Interviewer: The target is a PerC family transcriptional regulator from Enterobacteriaceae: MAESVAISEALTITDEVAEKLENLGLWRRAATRWLEVMYLPGQTDRTRAAAAVRRNNCQRMLNSIKHDYNTPKV

The starting minibinder is: SMEEQIKELISLHNILEEYMKKIPPDDELSPAFRRLKSDVEAFLAAPEKDPDDLMTNLWIVRAFIELAKEAQ

In silico complex, binder last:
């Protein structure tokens, strides 16, 4: 968690759709949206990396849920 | 090609390691660098698990090299 804060301050990106999906706990769909964001026009190397970090975090949340109890989030 | 991009990821990862040697181990970004190292190693051990991780790791490693440069 502390390392996520440091990276979030260094690599920032926003996407209303992905953030809403994260807030609803729909980690798989949020991860898919962050991947789409990386390929949108107007992205820089930094914003692509920021989106990639956000996607990785979503995947970690999804995997953590699956390993504890199979409670899928879409 | 995927093989060429994997070779690039390995090369960039080695470059990042060189920059990380110059960063204090208690720097606020050092835990994130170590996590990325672990993530890259896990991808290289089993790239087929999530092929999209190739491009995501490439972008993250490139950005982390720039962050490490700025920390110097």
């Amino acid at each position: 968690m502390a390392e996520s804060v440091a990276i979030s301050e260094a690599l920032t990106i926003t996407d209303e759709v992905a953030e809403k999906l994260e807030n609803l706990g729909l980690w798989r769909r949020a991860a898919t949206r962050w991947l789409e964001v990386m390929y949108l026009p107007g992205q820089t190397d930094r914003t692509r990396a920021a989106a990639a970090v956000r996607r990785n975090n979503c995947q970690r949340m999804l995997n953590s849920i699956k390993h504890d109890y199979n409670t899928p989030k879409v | 090609s995927m093989e060429e991009q994997i070779k690039e990821l390995i090369s960039l990862h080695n470059i990042l390691e060189e920059y990380m040697k110059k960063i204090p181990p208690d720097d606020e970004l050092s835990p994130a660098f170590r996590r990325l190292k672990s993530d890259v190693e896990a991808f290289l051990a089993a790239p087929e698990k999530d092929p999209d991780d190739l491009m995501t790791n490439l972008w993250i490693v490139r950005a982390f090299i720039e962050l490490a440069k700025e920390a110097q």

Designer: Every structure and outcome here reflects a computed prediction of the interface, not a laboratory measurement.

Interviewer: Would ordering L67A give me a better binder than I have now?

Designer: No, a far worse one is predicted. Leu67, on the binder's third helix, rests against the target's Ala10 and Leu11. With alanine, no reliable binding pose emerges, probably because a methyl group cannot cover that hydrophobic patch. The starting design remains the template, meaning the best so far, on which each step builds.

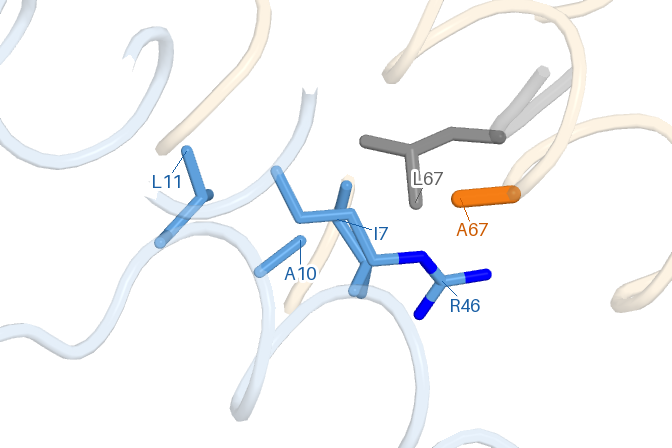
L67A, with the old side chain gray, the new one orange, and target Ile7, Ala10, Leu11 and Arg46 blue. Each close-up shows one of several predicted models, with close polar atoms joined by dashes; the text follows the consensus of the predictions, so the two can differ.

Interviewer: What does E28W do to the strength of the complex?

Designer: Nothing notable in the prediction, so the template stays. Binder Glu28, on the second helix, only grazes target Ala6, whereas tryptophan lies against target Ile7. However, salt bridges to the target's Glu3 and Arg55 disappear elsewhere, which may cancel the gain.

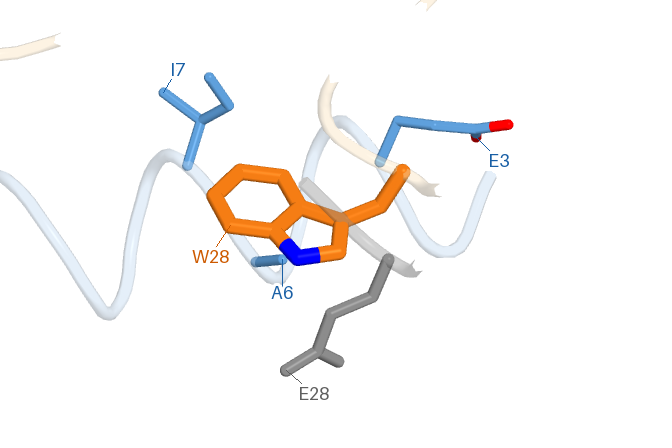
E28W beside target Glu3, Ala6 and Ile7.

Interviewer: Does R35L undermine what the template already does well?

Designer: Yes, it is predicted to, and the template is unchanged. Arg35, on the binder's second helix, forms a salt bridge with target Glu3, although it also sits near the like charge of target Arg60. The leucine variant cannot be placed with confidence, suggesting that the bridge outweighs the repulsion here.

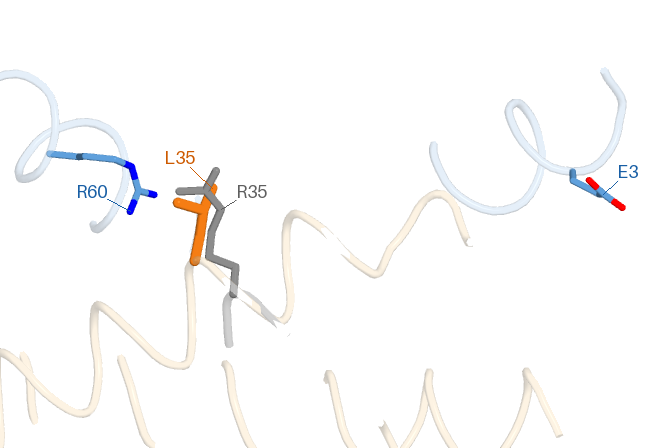
R35L with target Glu3 and Arg60.

Interviewer: Would A32F+D39L+E70P be a better binder to order?

Designer: No, it is expected to be far worse, and we leave it. Binder Ala32 meets target Ile7, while binder Asp39 and Glu70 pair with target Arg60 and Arg46, respectively. The variant has no dependable pose. Crowding, lost charge pairs or proline in a helix could each be responsible.

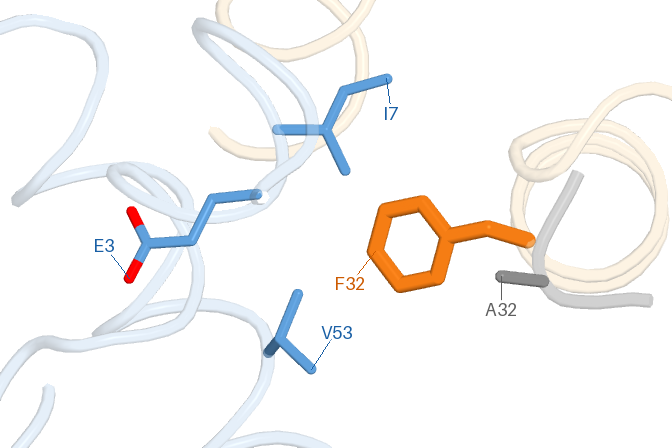
A32F near target Glu3, Ile7 and Val53.

Interviewer: How does I60Y affect the strength of the complex?

Designer: It weakens the modelled complex, so isoleucine stays. Ile60, midway along the binder's third helix, nestles against target Ala52 and Val53. Tyrosine leaves the pose uncertain, perhaps because its long ring does not fit that compact, nonpolar surface.

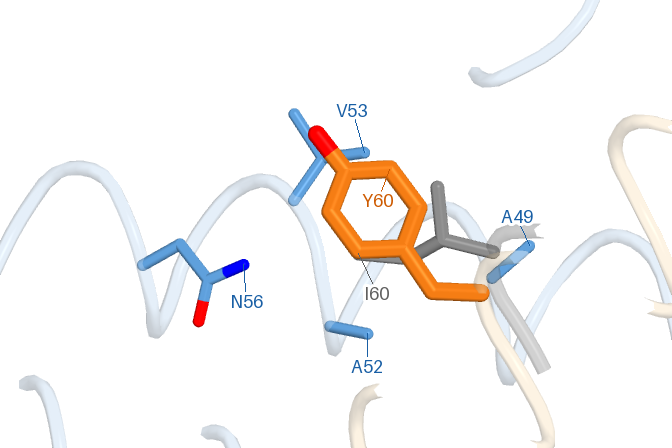
I60Y among target Ala49, Ala52, Val53 and Asn56.

Interviewer: Does I15E+P31K+T56A undercut the template's strengths?

Designer: No, it builds on them with a large predicted gain and becomes the template. Binder position 15, on the first helix, has no steady target contact before or after. Binder Lys31 gives up proline's contact with target Glu3, and Ala56, on the binder's third helix, keeps threonine's contact with target Met38 but not with Ala52.

Elsewhere, binder Trp59 reaches target Asp45, while the salt bridges from binder Arg35 to target Glu3 and binder Asp52 to target Arg55 vanish. These contacts do not readily explain the gain, and no single mutation can take the credit.

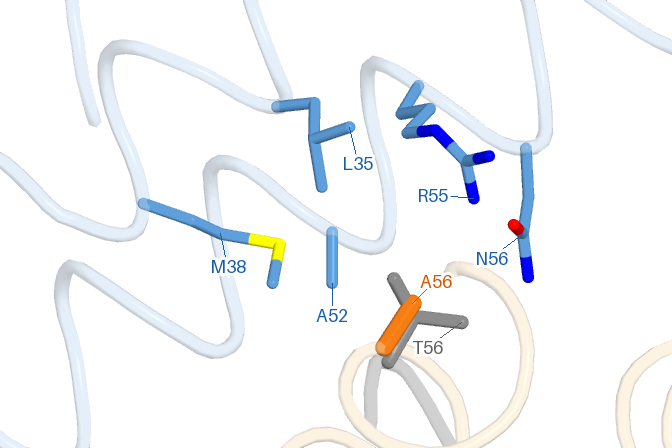
T56A with target Leu35, Met38, Ala52, Arg55 and Asn56.

Interviewer: Would ordering A56Y get me a better binder?

Designer: No, the prediction is far worse, so alanine stays. Binder Ala56 sits against target Met38, and with tyrosine no convincing pose is found. The likely reading is that the helices approach too closely here to admit a ring.

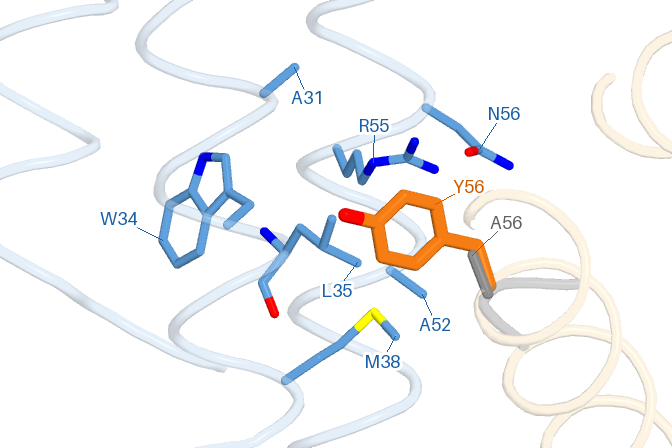
A56Y laid onto the earlier design's pose, with target Ala31, Trp34, Leu35, Met38, Ala52, Arg55 and Asn56.

Interviewer: What does E70Q do to binding strength?

Designer: Nothing notable is predicted, and the template keeps glutamate. Glu70, near the end of the binder's third helix, forms a salt bridge with target Arg46, which neutral glutamine only brushes. Binder Asp27 gains a hydrogen bond to target Ser4. Either that compensates, or the bridge contributes little.

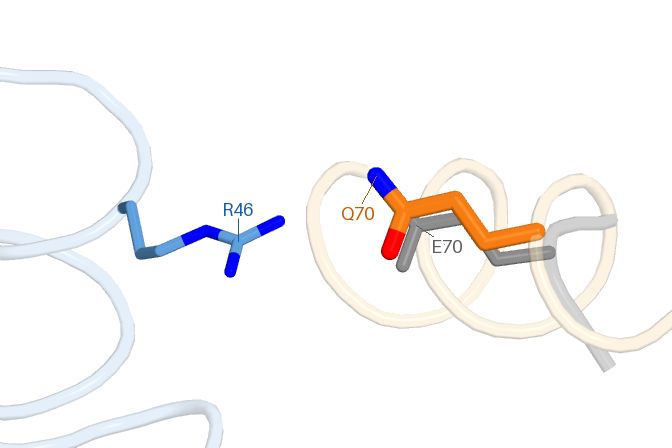
E70Q beside target Arg46.

Interviewer: Does R35L undermine the template as it now stands?

Designer: No, this time it improves predicted binding and is carried forward. Binder Arg35 has already lost its bridge to target Glu3, yet still lies against the positive target Arg60. Leucine just skims that arginine and plausibly removes the repulsion at little cost. Hydrogen bonds also appear from binder Asp27, Asp53 and Asn57 to target Ser4, Gln59 and Asn56, respectively. The same mutation can have opposite effects in different backgrounds.

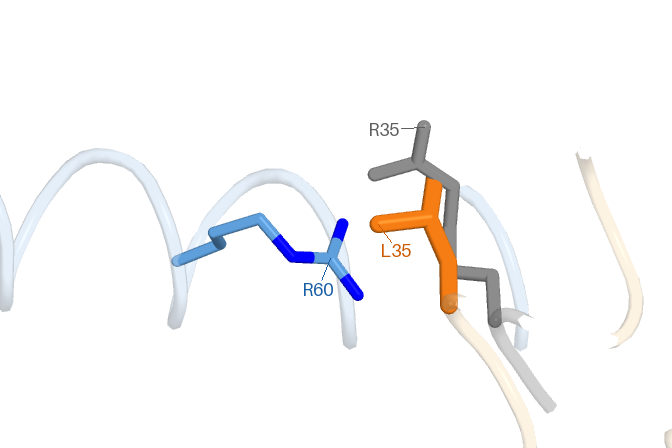
R35L beside target Arg60.

Interviewer: Would I get a better binder by ordering E66W?

Designer: No, an equivalent one is expected, so it is not adopted. On the binder's third helix, Glu66 hardly reaches target Arg46, while tryptophan leans on both Asp45 and Arg46 of the target. Other contacts come and go, including a lost salt bridge from binder Asp50 to target Arg55, so the changes may balance.

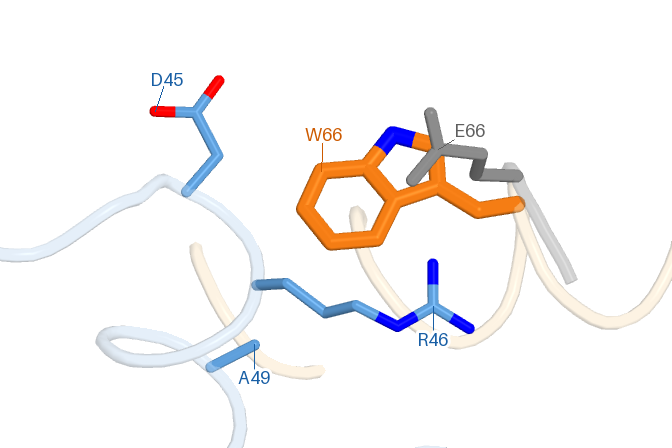
E66W near target Asp45, Arg46 and Ala49.

Interviewer: What happens to the strength of the complex with I60W?

Designer: It is predicted to fall, and the template stands. Binder Trp60 keeps isoleucine's contact with target Ala52 but loses target Val53, which binder Leu36 now touches. As with tyrosine, a large aromatic seems a poorer fit than a compact, branched side chain.

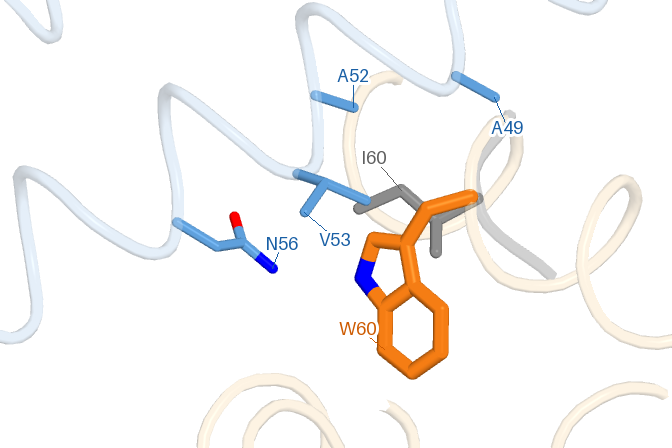
I60W among target Ala49, Ala52, Val53 and Asn56.

Interviewer: Does D27E+D53E+E66H compromise what the template does well?

Designer: No, it keeps pace in the prediction without replacing it. Glu27, in a binder loop, loses aspartate's hydrogen bond to target Ser4. Binder Glu53 gives up a salt bridge to target Arg55 and a hydrogen bond to target Gln59, and binder His66 loses a faint contact with target Arg46. A new hydrogen bond from binder Asp52 to target Tyr39 may help offset this.

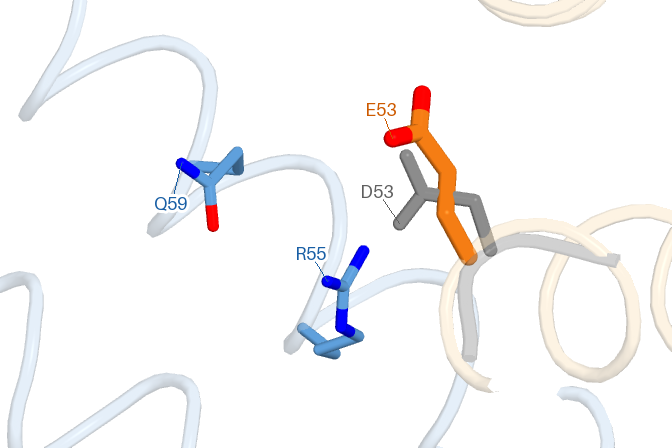
D53E with target Arg55 and Gln59.

Interviewer: If I order A56L, do I get a better binder?

Designer: No, a far worse one by prediction, so it is set aside. Binder Ala56 touches target Met38, which might seem to welcome leucine, yet the variant has no trustworthy pose. Together with tyrosine's result, this points to a size limit that hydrophobicity cannot overcome.

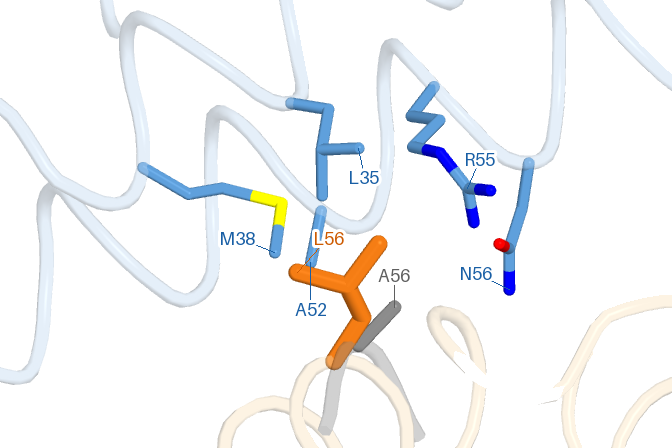
A56L laid onto the earlier design's pose, with target Leu35, Met38, Ala52, Arg55 and Asn56.

Interviewer: What does D39E+I60P+E70K do to the complex?

Designer: It greatly weakens predicted binding and is dropped. Binder Glu39 still touches target Asn56 but loses aspartate's hydrogen bond to it and the salt bridge to target Arg60. Binder Pro60 loses target Val53 and may distort its own helix, while binder Lys70 cannot pair with target Arg46. This step does not separate their effects.

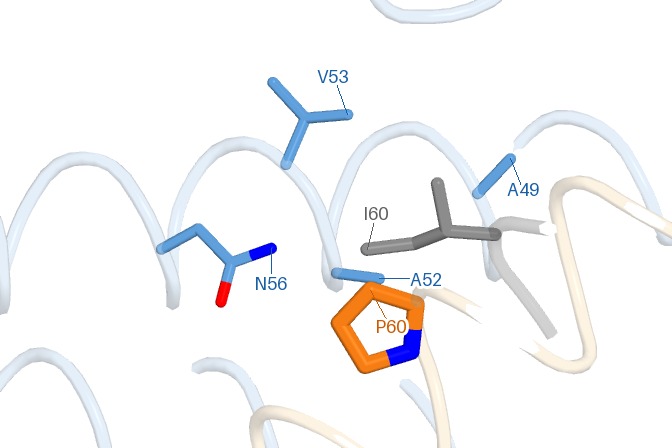
I60P among target Ala49, Ala52, Val53 and Asn56.

Interviewer: Does W59Y undermine the template's hold on the target?

Designer: No, it is predicted to build on it, and this becomes the template. Trp59, on the binder's third helix, contacts target Met38, Tyr39 and Arg48. Tyrosine keeps Met38 and Arg48 and trades Tyr39 for target Ala49. Target Tyr39 now meets binder Met55 and hydrogen-bonds to binder Asp52. The smaller ring may let these neighbours settle in, although binder Asp50 loses its bridge to target Arg55.

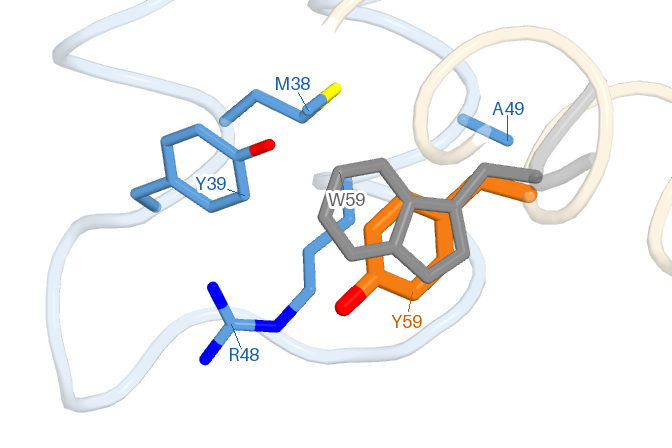
W59Y with target Met38, Tyr39, Arg48 and Ala49.

Interviewer: Would ordering D52I improve on the binder I have?

Designer: No, it is computed to be far worse, so aspartate stays. Asp52, early in the binder's third helix, touches the target's Leu35 and hydrogen-bonds to its Tyr39. Isoleucine touches both but cannot make that bond. Losing the polar group probably matters, though the contacts alone hardly explain so large a drop.

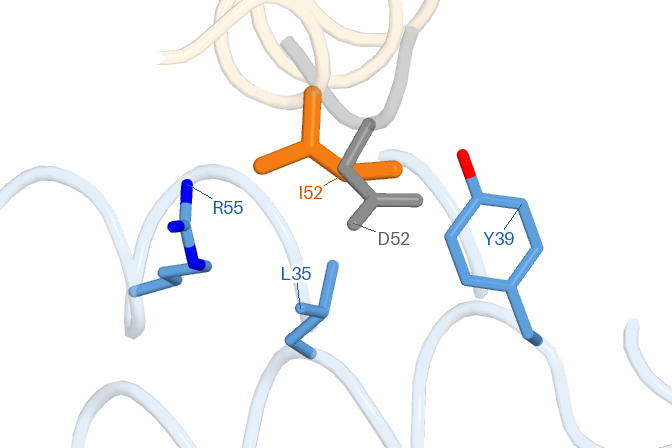
D52I near target Leu35, Tyr39 and Arg55.

Interviewer: How does D27A+Y59F+L67V change the strength of the complex?

Designer: Not notably, according to the prediction, and the template holds. Binder Ala27 loses a marginal contact with target Ser4. Binder Phe59 retains tyrosine's partners and adds target Tyr39, while binder Val67 keeps target Ala10 and swaps Leu11 for Ile7. Binder Asp52 loses its bond to target Tyr39, but binder Glu28 gains hydrogen bonds to the target's Ser8 and Ile7 backbone. In this combination, at least, the hydroxyl at binder position 59 appears dispensable.

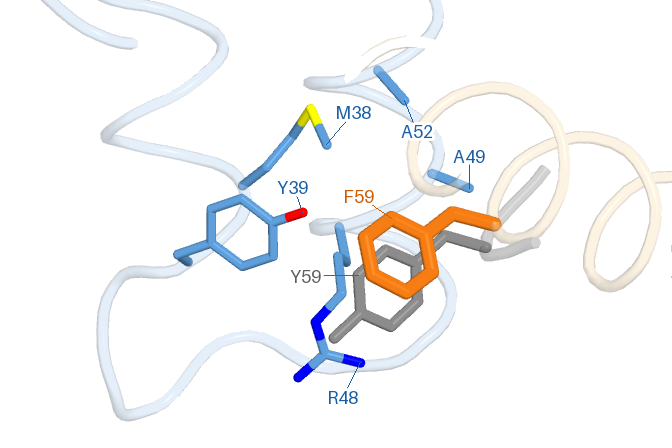
Y59F with target Met38, Tyr39, Arg48, Ala49 and Ala52.

Interviewer: Does A32M erode what the template does well?

Designer: No, predicted binding keeps pace, and the template keeps alanine. Either side chain, on the binder's second helix, touches target Ile7. With methionine, binder Glu28 and Leu29 also reach Ile7, but the third helix sheds contacts with target Ile7, Ala10 and Leu11. Packing seems merely to be redistributed.

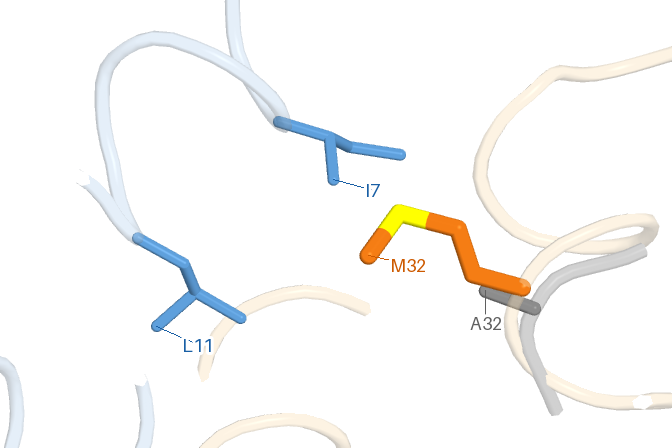
A32M beside target Ile7 and Leu11.

Interviewer: Would ordering L67I give me a better binder?

Designer: No, an equivalent one is predicted, so leucine stays. Binder Ile67 covers target Ala10 and Leu11 just as leucine does. Given alanine's poor result and valine's tolerance in combination, this patch seems to need some hydrophobic bulk without demanding an exact shape.

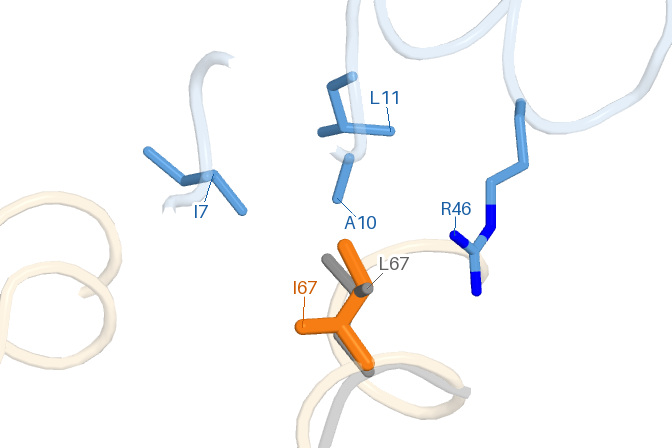
L67I with target Ile7, Ala10, Leu11 and Arg46.

Interviewer: Which design ranks best overall?

Designer: The one carrying I15E+P31K+R35L+T56A+W59Y, predicted to bind far better than the start, with a confidently modelled interface: SMEEQIKELISLHNELEEYMKKIPPDDELSKAFRLLKSDVEAFLAAPEKDPDDLMANLYIVRAFIELAKEAQ

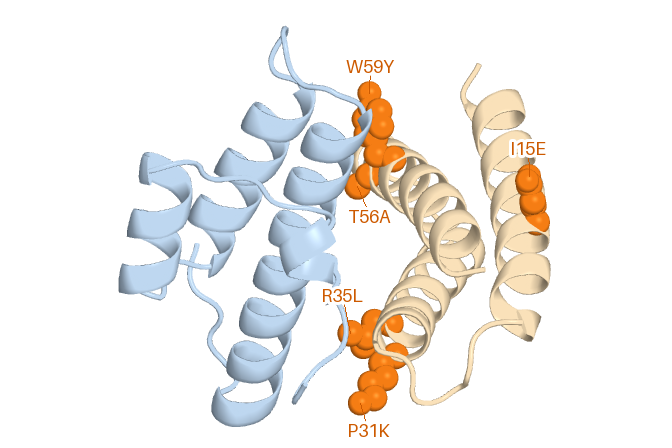
The whole final complex, with the target pale blue, the binder pale orange and side chains that differ from the start as orange spheres.

Interviewer: What does this target want from a binder?

Designer: The predictions favor a closely fitted third helix on the binder. That means a small residue at 56, an aromatic at 59 against target Met38, Arg48 and Ala49, with tyrosine preferred to tryptophan, and isoleucine at 60 against target Ala52 and Val53. Leucine or isoleucine at 67 joins binder Ala32, Ala63 and Phe64 in covering the target's Ile7, Ala10 and Leu11.

Around that core, they favor binder Asp52 facing target Tyr39. Binder Asp39, Asp53 and Glu70 pair with target Arg60, Arg55 and Arg46, although the bridges from 53 and 70 appear negotiable and position 39 is never changed alone. The predictions argue against bulk at binder position 56, large rings at 60, isoleucine at 52, alanine at 67 and an unpaired positive charge beside target Arg60. Proline in the third helix also looks best avoided, though that evidence comes only from combined mutations.